Biochemist: The target is the exodeoxyribonuclease 7 small subunit from Desulfobacteraceae: MPRKKTFESTLMQLEEIVRELESGTLTLEESIKKFETGMACSKYCLQTLDKTEKKITLLMKDSQGDLVEEPFNHES

The starting antibody Fv, numbered sequentially along each chain, is: VH: EVQLLESGGGLVQPGGSLRLSCAASGLTLSSYDMTWVRQAPGKGLEWVSGIESDEGDTYYADSVKGRFTISRDNSKNTLYLQMNSLRAEDTAVYYCAKEDPIDFYIDYWGQGTLVTVSS VL: DIQMTQSPSSLSASVGDRVTITCRSSQGIDDYLAWYQQKPEKAPQSLIYAASNLQSGVPSRFSGSGSGTDFTLTISNLQPEDFATYYCQQVKMWPSTFGGGTKVEIK

A model of the two together, with the target as the first chain:
């Protein structure tokens, strides 16, 4: 079974990480590590949203009436 | 301070049962994937069981499937491993472990609890 | 299940040496490969994640490489504290299987 990560589960984990950081109960070293994990979760969420936005933009261009034989290739 | 503290190990006869506990502090267990990893004396690491965050889908190694049950109690922030029908080959140190939510590696390990299955 | 084959099972080396440990998966796992270090009577510690990323606090003499099925851990300029057992783990699939370990001993 493949390991899975979803946008929703990652967002929930980010929310919990923020609560833990705000609790005031962590050592400095633990806070740094927890912050690093939160940044990774945030990066994953932002990348997923950006990928989704680019897919929607490509679908909207294709749907606007030109019969495009090739996909839009210049997006980075 | 993040700590994972295992307990419940001991000596048990073949066919017996034992429940391991892993008390967590400095993190909310239900927010993370958690796993049990064991190591027989003088041997390598063996993945035993995992439980996913929140909804709690569970997974087992073939060697323990049907005999072991992973669970957690969120009100006690504690992970469990119920071990039934124990065999000599289940003798090992059992580690509780927390996984990174993005890259899935184990970022926190407990210190382990020894289970000895011997007649 | 994905089988992880780790080699060598043991090696002897001197302080200052470069050592290389390999790990091979029975199926493609992209970069979902972690390395752990374990010293006697201690729990393992995370060393490298996603095949090549060093864990916080790990000296730069450790490096990881590979993707797909073939992975390598390299220790440059081996230090006394690096004599330990090293394990790889695939984390792409349930169950998340470990390699058999490599014991690095002082010559």

Structural biologist: All structures and binding changes here are computational predictions rather than observations.

Biochemist: What does heavy Y108Q, in CDR-H3, do?

Structural biologist: Predicted binding is essentially unchanged, so the starting design remains the running best. That design has no reliable placement on the target, and heavy Q108 makes no lasting contact, so we learn little about what this position prefers.

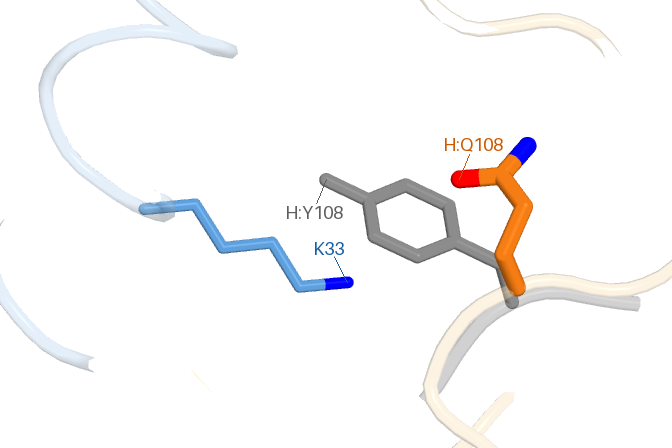
Heavy Y108Q is shown with target K33, with the old side chain gray, the new one orange and target residues blue. Throughout, dashed lines are the polar contacts of just the one model drawn; the description keeps to bonds found in a majority of the models.

Biochemist: And heavy D100N, in the same loop?

Structural biologist: It is predicted to bind more tightly and becomes the running best. The antibody now has a defined position, with heavy N100 hydrogen bonding to target T37, on a helix. Asparagine keeps aspartate's shape but is neutral and can donate hydrogen bonds, which may suit a threonine partner at a sheltered site.

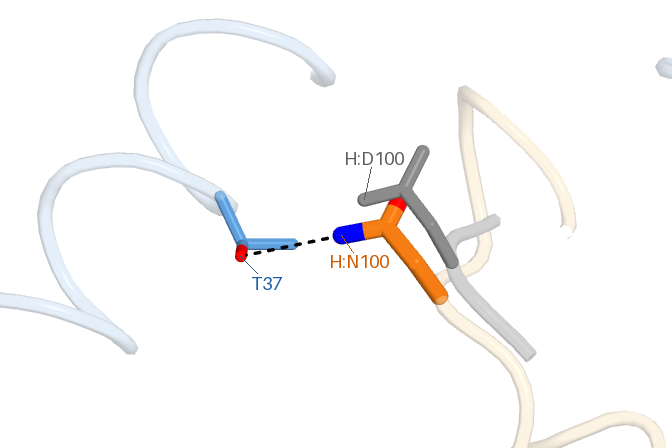
Heavy D100N is shown with target T37.

Biochemist: What about heavy F104L, also in CDR-H3?

Structural biologist: This variant is predicted to bind worse. Heavy F104 lies against R3 and K5 in the target's N-terminal loop, and with leucine the docking becomes uncertain. A flat ring probably supports those long, basic side chains better than a branched aliphatic group does.

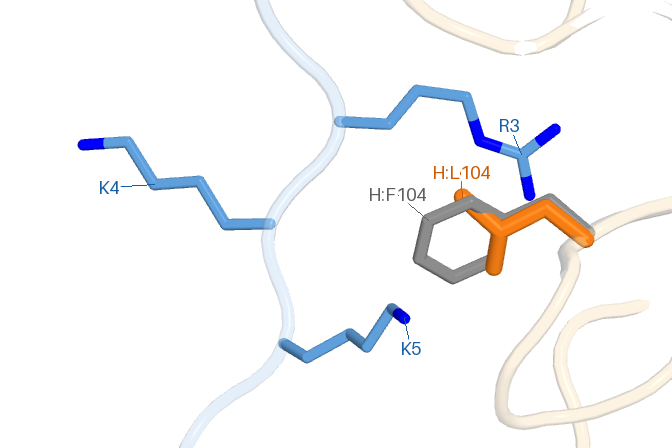
Heavy F104L is shown with target R3, K4 and K5.

Biochemist: How do heavy E99P, heavy F104I and light K92R fare together?

Structural biologist: Predicted binding is reduced, and no dependable complex emerges. Proline removes heavy E99's salt bridge to target R3, and isoleucine removes the ring beside target R3 and K5. Light K92, in CDR-L3, bonds to target R3 through the backbone, which arginine could in principle preserve. The individual effects cannot be separated.

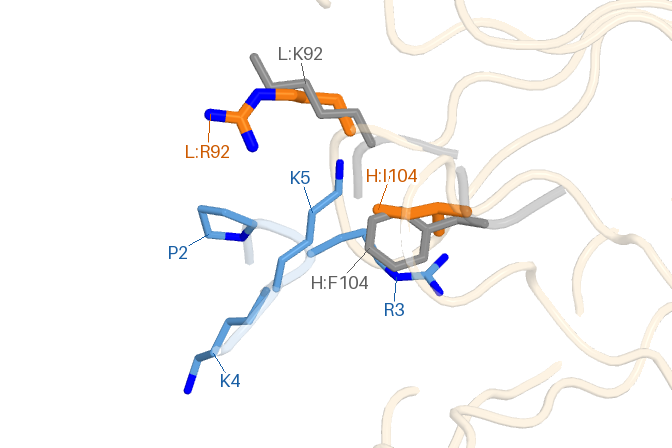
Heavy F104I and light K92R are shown with target P2, R3, K4 and K5.

Biochemist: What happens with heavy S31N in CDR-H1 plus heavy P101I in CDR-H3?

Structural biologist: The pair is predicted to be damaging. In the running best, heavy S31 makes a backbone hydrogen bond to target Q13 and touches E16, while heavy P101 nestles against target Q13 and T37. The variant has no clear binding mode. Larger side chains may crowd the helices, or the loop may need proline's rigidity.

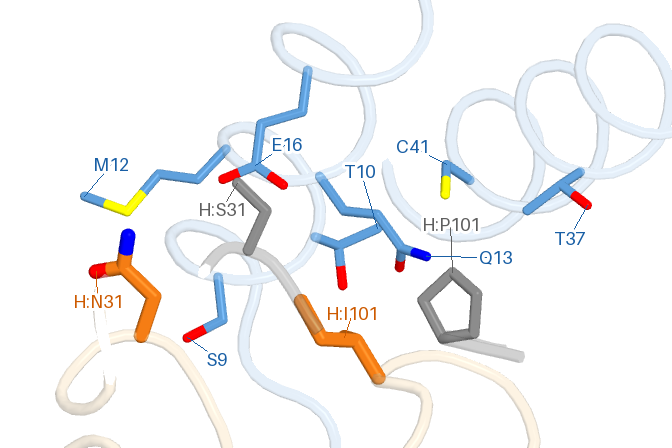
Heavy P101I and S31N are shown with target S9, T10, M12, Q13, E16, T37 and C41.

Biochemist: And heavy F104Q?

Structural biologist: It is predicted to bind more weakly, and its placement is unresolved. Neither a polar amide nor leucine stands in for phenylalanine beside target R3 and K5, which suggests that the aromatic ring matters more than hydrophobicity alone.

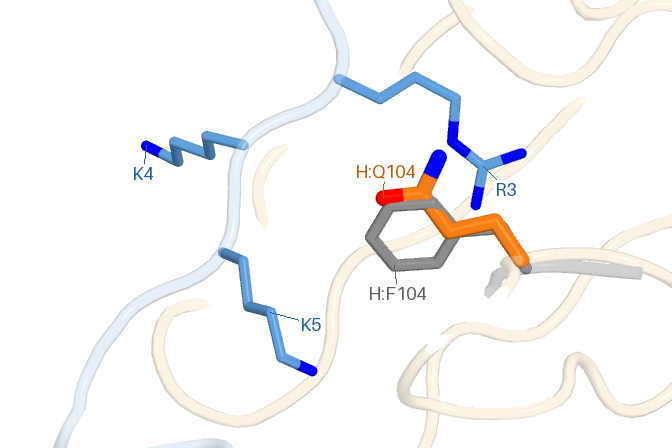
Heavy F104Q is shown with target R3, K4 and K5.

Biochemist: What about light K92N, M93Q and S96D, all in CDR-L3?

Structural biologist: Predicted binding is reduced. This loop holds the target's N-terminus: light K92 pairs with the backbone of target R3, light M93 rests against target M1 and P2, and light S96 hydrogen bonds to target R3. The variant no longer docks convincingly. Losing methionine's nonpolar surface could contribute, but no substitution is isolated.

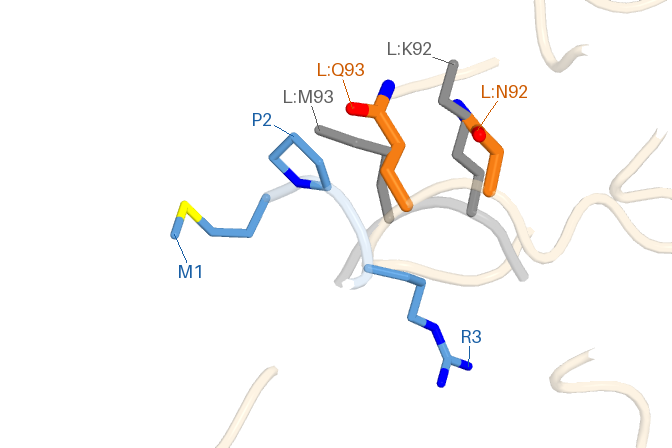
Light M93Q and K92N are shown with target M1, P2 and R3.

Biochemist: What does heavy E99D do?

Structural biologist: Predicted binding is improved, making this the running best. The salt bridge to target R3 persists, and light Y32 gains a hydrogen bond to target K5. Aspartate is a methylene shorter, so it may hold the arginine in a position that seats the neighboring stretch better.

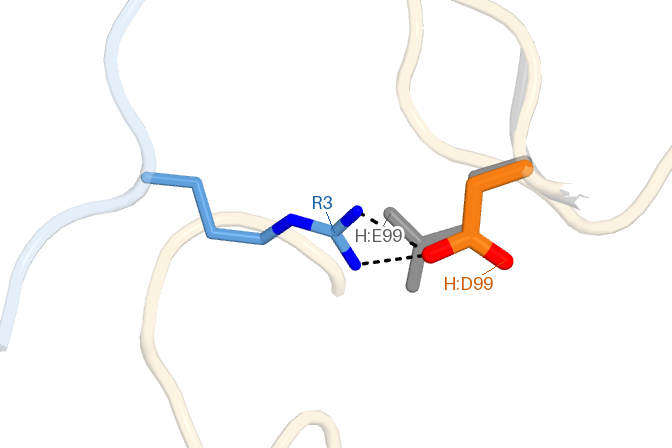
Heavy E99D is shown with target R3.

Biochemist: And heavy Y59S, in CDR-H2, with heavy D99E?

Structural biologist: That variant is predicted to bind worse. Serine only grazes target M1, where tyrosine gives real packing. Heavy E99 still pairs with target R3, but the hydrogen bonds from light Y32 to target K5 and light S96 to target R3 disappear. New contacts, including a salt bridge from heavy E52 to target R3, apparently do not compensate. This fits a preference for aspartate, though the missing tyrosine may also count.

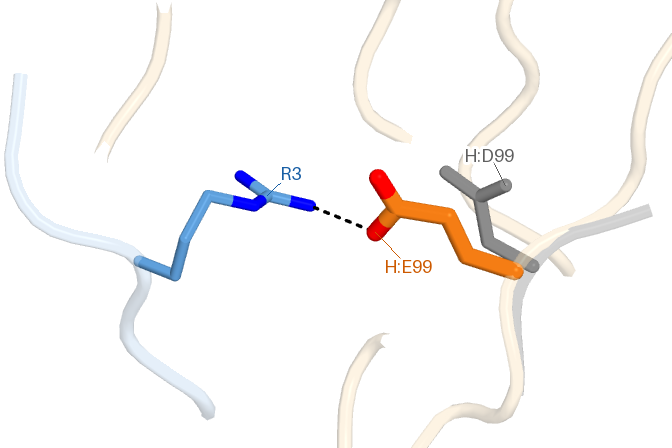
Heavy D99E is shown with target R3.

Biochemist: How does heavy D33Y, in CDR-H1, fare?

Structural biologist: It is predicted to be damaging. Heavy D33 also forms a salt bridge with target R3, and tyrosine trades that for a hydrogen bond to the backbone of target K4. Heavy P101 picks up target C41, but light Y32 loses its bond to target K5. The arginine seems to favor an acidic pocket.

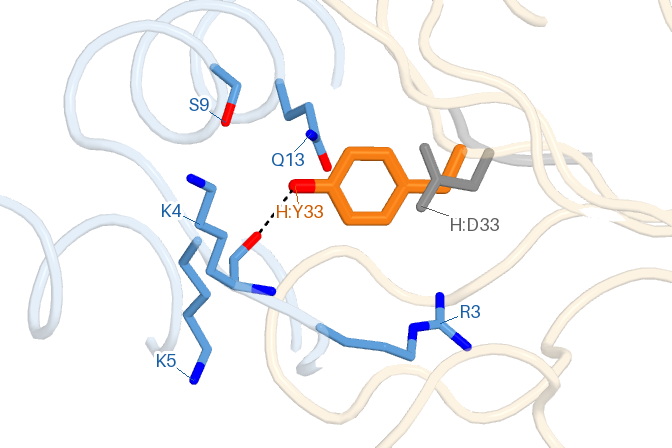
Heavy D33Y is shown with target R3, K4, K5, S9 and Q13.

Biochemist: What about heavy I102L, in CDR-H3, with light K92Y?

Structural biologist: Together they are predicted to bind more weakly. Leucine keeps isoleucine's backbone bond to target K5 and its packing against A40, C41 and Y44, and adds packing against K5. Light Y92 keeps the backbone bond to target R3. Elsewhere, however, heavy S31, heavy N100 and light Y32 lose their hydrogen bonds to target Q13, T37 and K5, respectively. The fit may shift subtly, through either substitution.

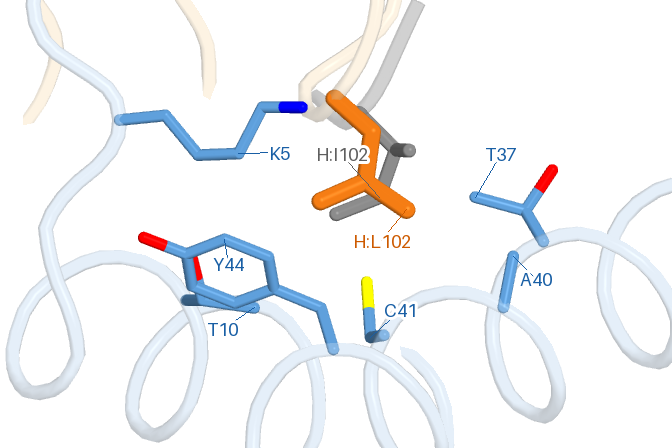
Heavy I102L is shown with target K5, T10, T37, A40, C41 and Y44.

Biochemist: And light V91T, in CDR-L3?

Structural biologist: Predicted binding is reduced. Valine and threonine both merely brush target R3, so the contacts do not explain the result.

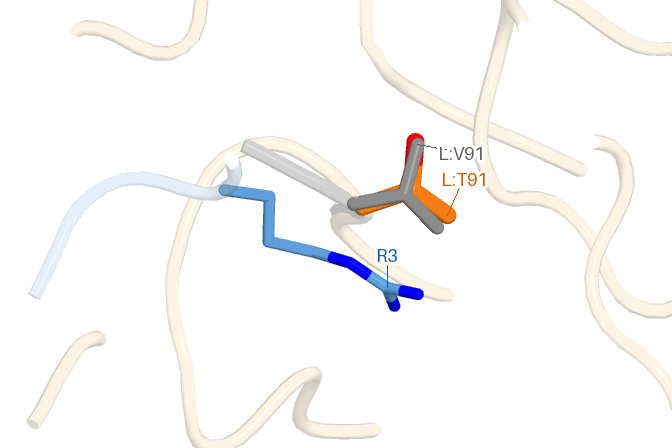
Light V91T is shown with target R3.

Biochemist: What comes of heavy G26V, light S56Y and light K92Y?

Structural biologist: This variant is predicted to bind far more tightly and becomes the running best. In CDR-L2, light S56 hardly reaches target K33 and E36, whereas tyrosine spreads across target E29, I32 and K33, and neighboring light Q55 now meets K33 too. In CDR-H1, valine turns glycine's glancing contact with target E20 into packing. Light Y92 retains the backbone bond to target R3.

Heavy T28's backbone bond moves from target E20 to E16, heavy P101 reaches target C41, and heavy E1 leaves target E30. Added surface against the helices plausibly explains the gain, but no single substitution can take the credit.

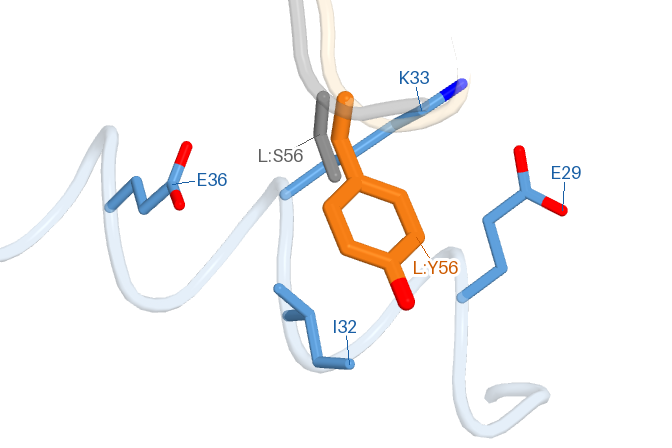
Light S56Y is shown with target E29, I32, K33 and E36.

Biochemist: And heavy T28H, in CDR-H1, with heavy I102L?

Structural biologist: The combination is predicted to be advantageous and is carried forward as the running best. Histidine keeps threonine's hydrogen bonds to target E16, adds one to R19, and lies against both. Heavy V26 gains a backbone bond to target R19, and heavy L27 meets target E20.

Compared with isoleucine in this background, heavy L102 adds contact with target Y44 and a backbone bond to K5. Heavy K98 comes close to target K34, a possible repulsion. Since I102L also appears in a variant predicted to bind worse, its own contribution is unclear.

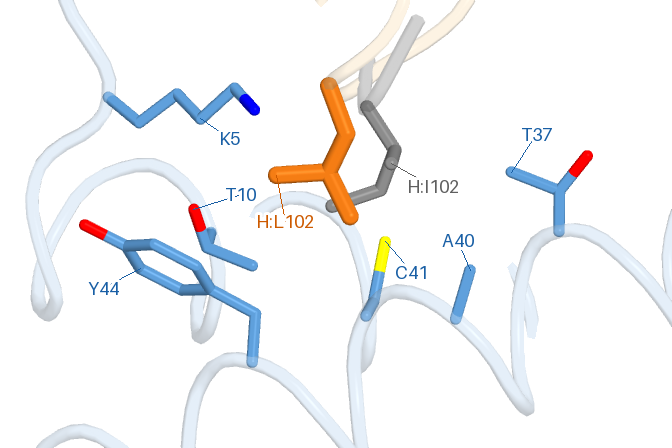
Heavy I102L is shown with target K5, T10, T37, A40, C41 and Y44.

Biochemist: What does light Y56D do?

Structural biologist: It is predicted to bind worse. Aspartate gives up the packing against target E29, I32 and K33 and puts a negative charge near target E36. Light Q55, heavy Y108 and heavy P101 also lose contact with target K33, K34 and C41, respectively. This patch appears to favor a broad, uncharged side chain.

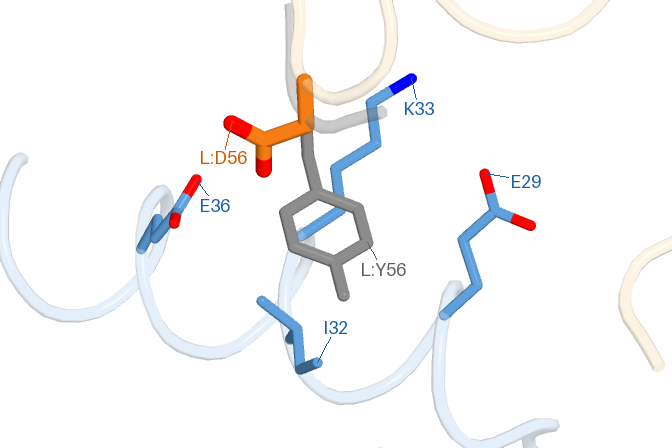
Light Y56D is shown with target E29, I32, K33 and E36.

Biochemist: And heavy E52W, in CDR-H2?

Structural biologist: Predicted binding is sharply reduced. Glutamate only skims target K4, and tryptophan finds no stable partner. Heavy Y32 and light Y92 gain contact with target Q13 and P2, but heavy H28 loses its hydrogen bond to target R19, heavy D54 leaves target M12, and heavy Y59 leaves target M1. The bulky ring may displace the target, and losing an acid near its basic N-terminus could add to the cost.

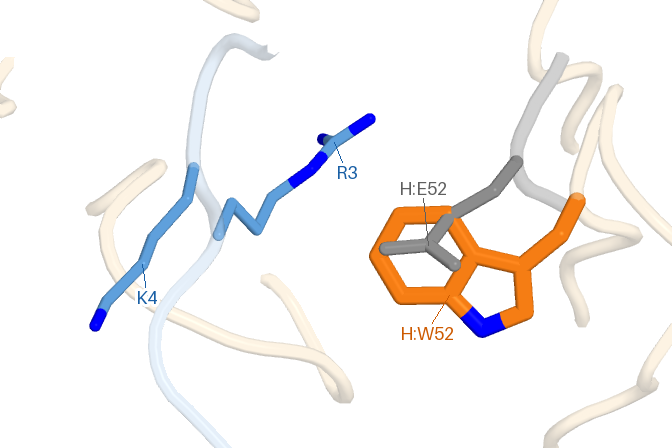
Heavy E52W is shown with target R3 and K4.

Biochemist: Which design is best overall?

Structural biologist: The one with heavy G26V, T28H, E99D, D100N and I102L, and light S56Y and K92Y. It is predicted to bind far better than the start, with a well-defined interface: VH: EVQLLESGGGLVQPGGSLRLSCAASVLHLSSYDMTWVRQAPGKGLEWVSGIESDEGDTYYADSVKGRFTISRDNSKNTLYLQMNSLRAEDTAVYYCAKDNPLDFYIDYWGQGTLVTVSS VL: DIQMTQSPSSLSASVGDRVTITCRSSQGIDDYLAWYQQKPEKAPQSLIYAASNLQYGVPSRFSGSGSGTDFTLTISNLQPEDFATYYCQQVYMWPSTFGGGTKVEIK

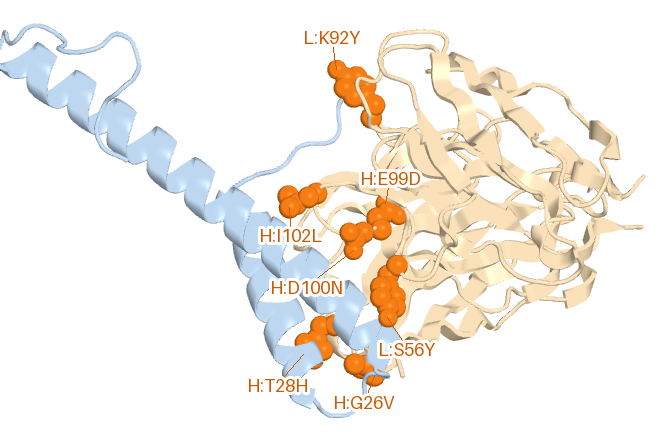
The whole final complex is shown with the target pale blue, the binder pale orange and side chains that differ from the start as orange spheres.

Biochemist: So what does this target want from a binder?

Structural biologist: At the target's N-terminal loop, the predictions favor aspartates at heavy 33 and 99 for R3, an aromatic ring at heavy 104 against R3 and K5, and light Y32 bonding to K5. Light 92 and 94 supply backbone hydrogen bonds, while light M93 and heavy Y59 cover target M1.

On the helices, they favor a neutral amide at heavy 100 for target T37 and a broad ring at light 56 over target E29, I32 and K33. With support only from combined substitutions, they also favor heavy P101 and an aliphatic heavy 102 near target C41, and heavy V26 and H28 along target E16, R19 and E20.

They argue against removing the ring at heavy 104 or the acid at heavy 33, placing an acid at heavy 100 or light 56, and introducing threonine at light 91 or tryptophan at heavy 52.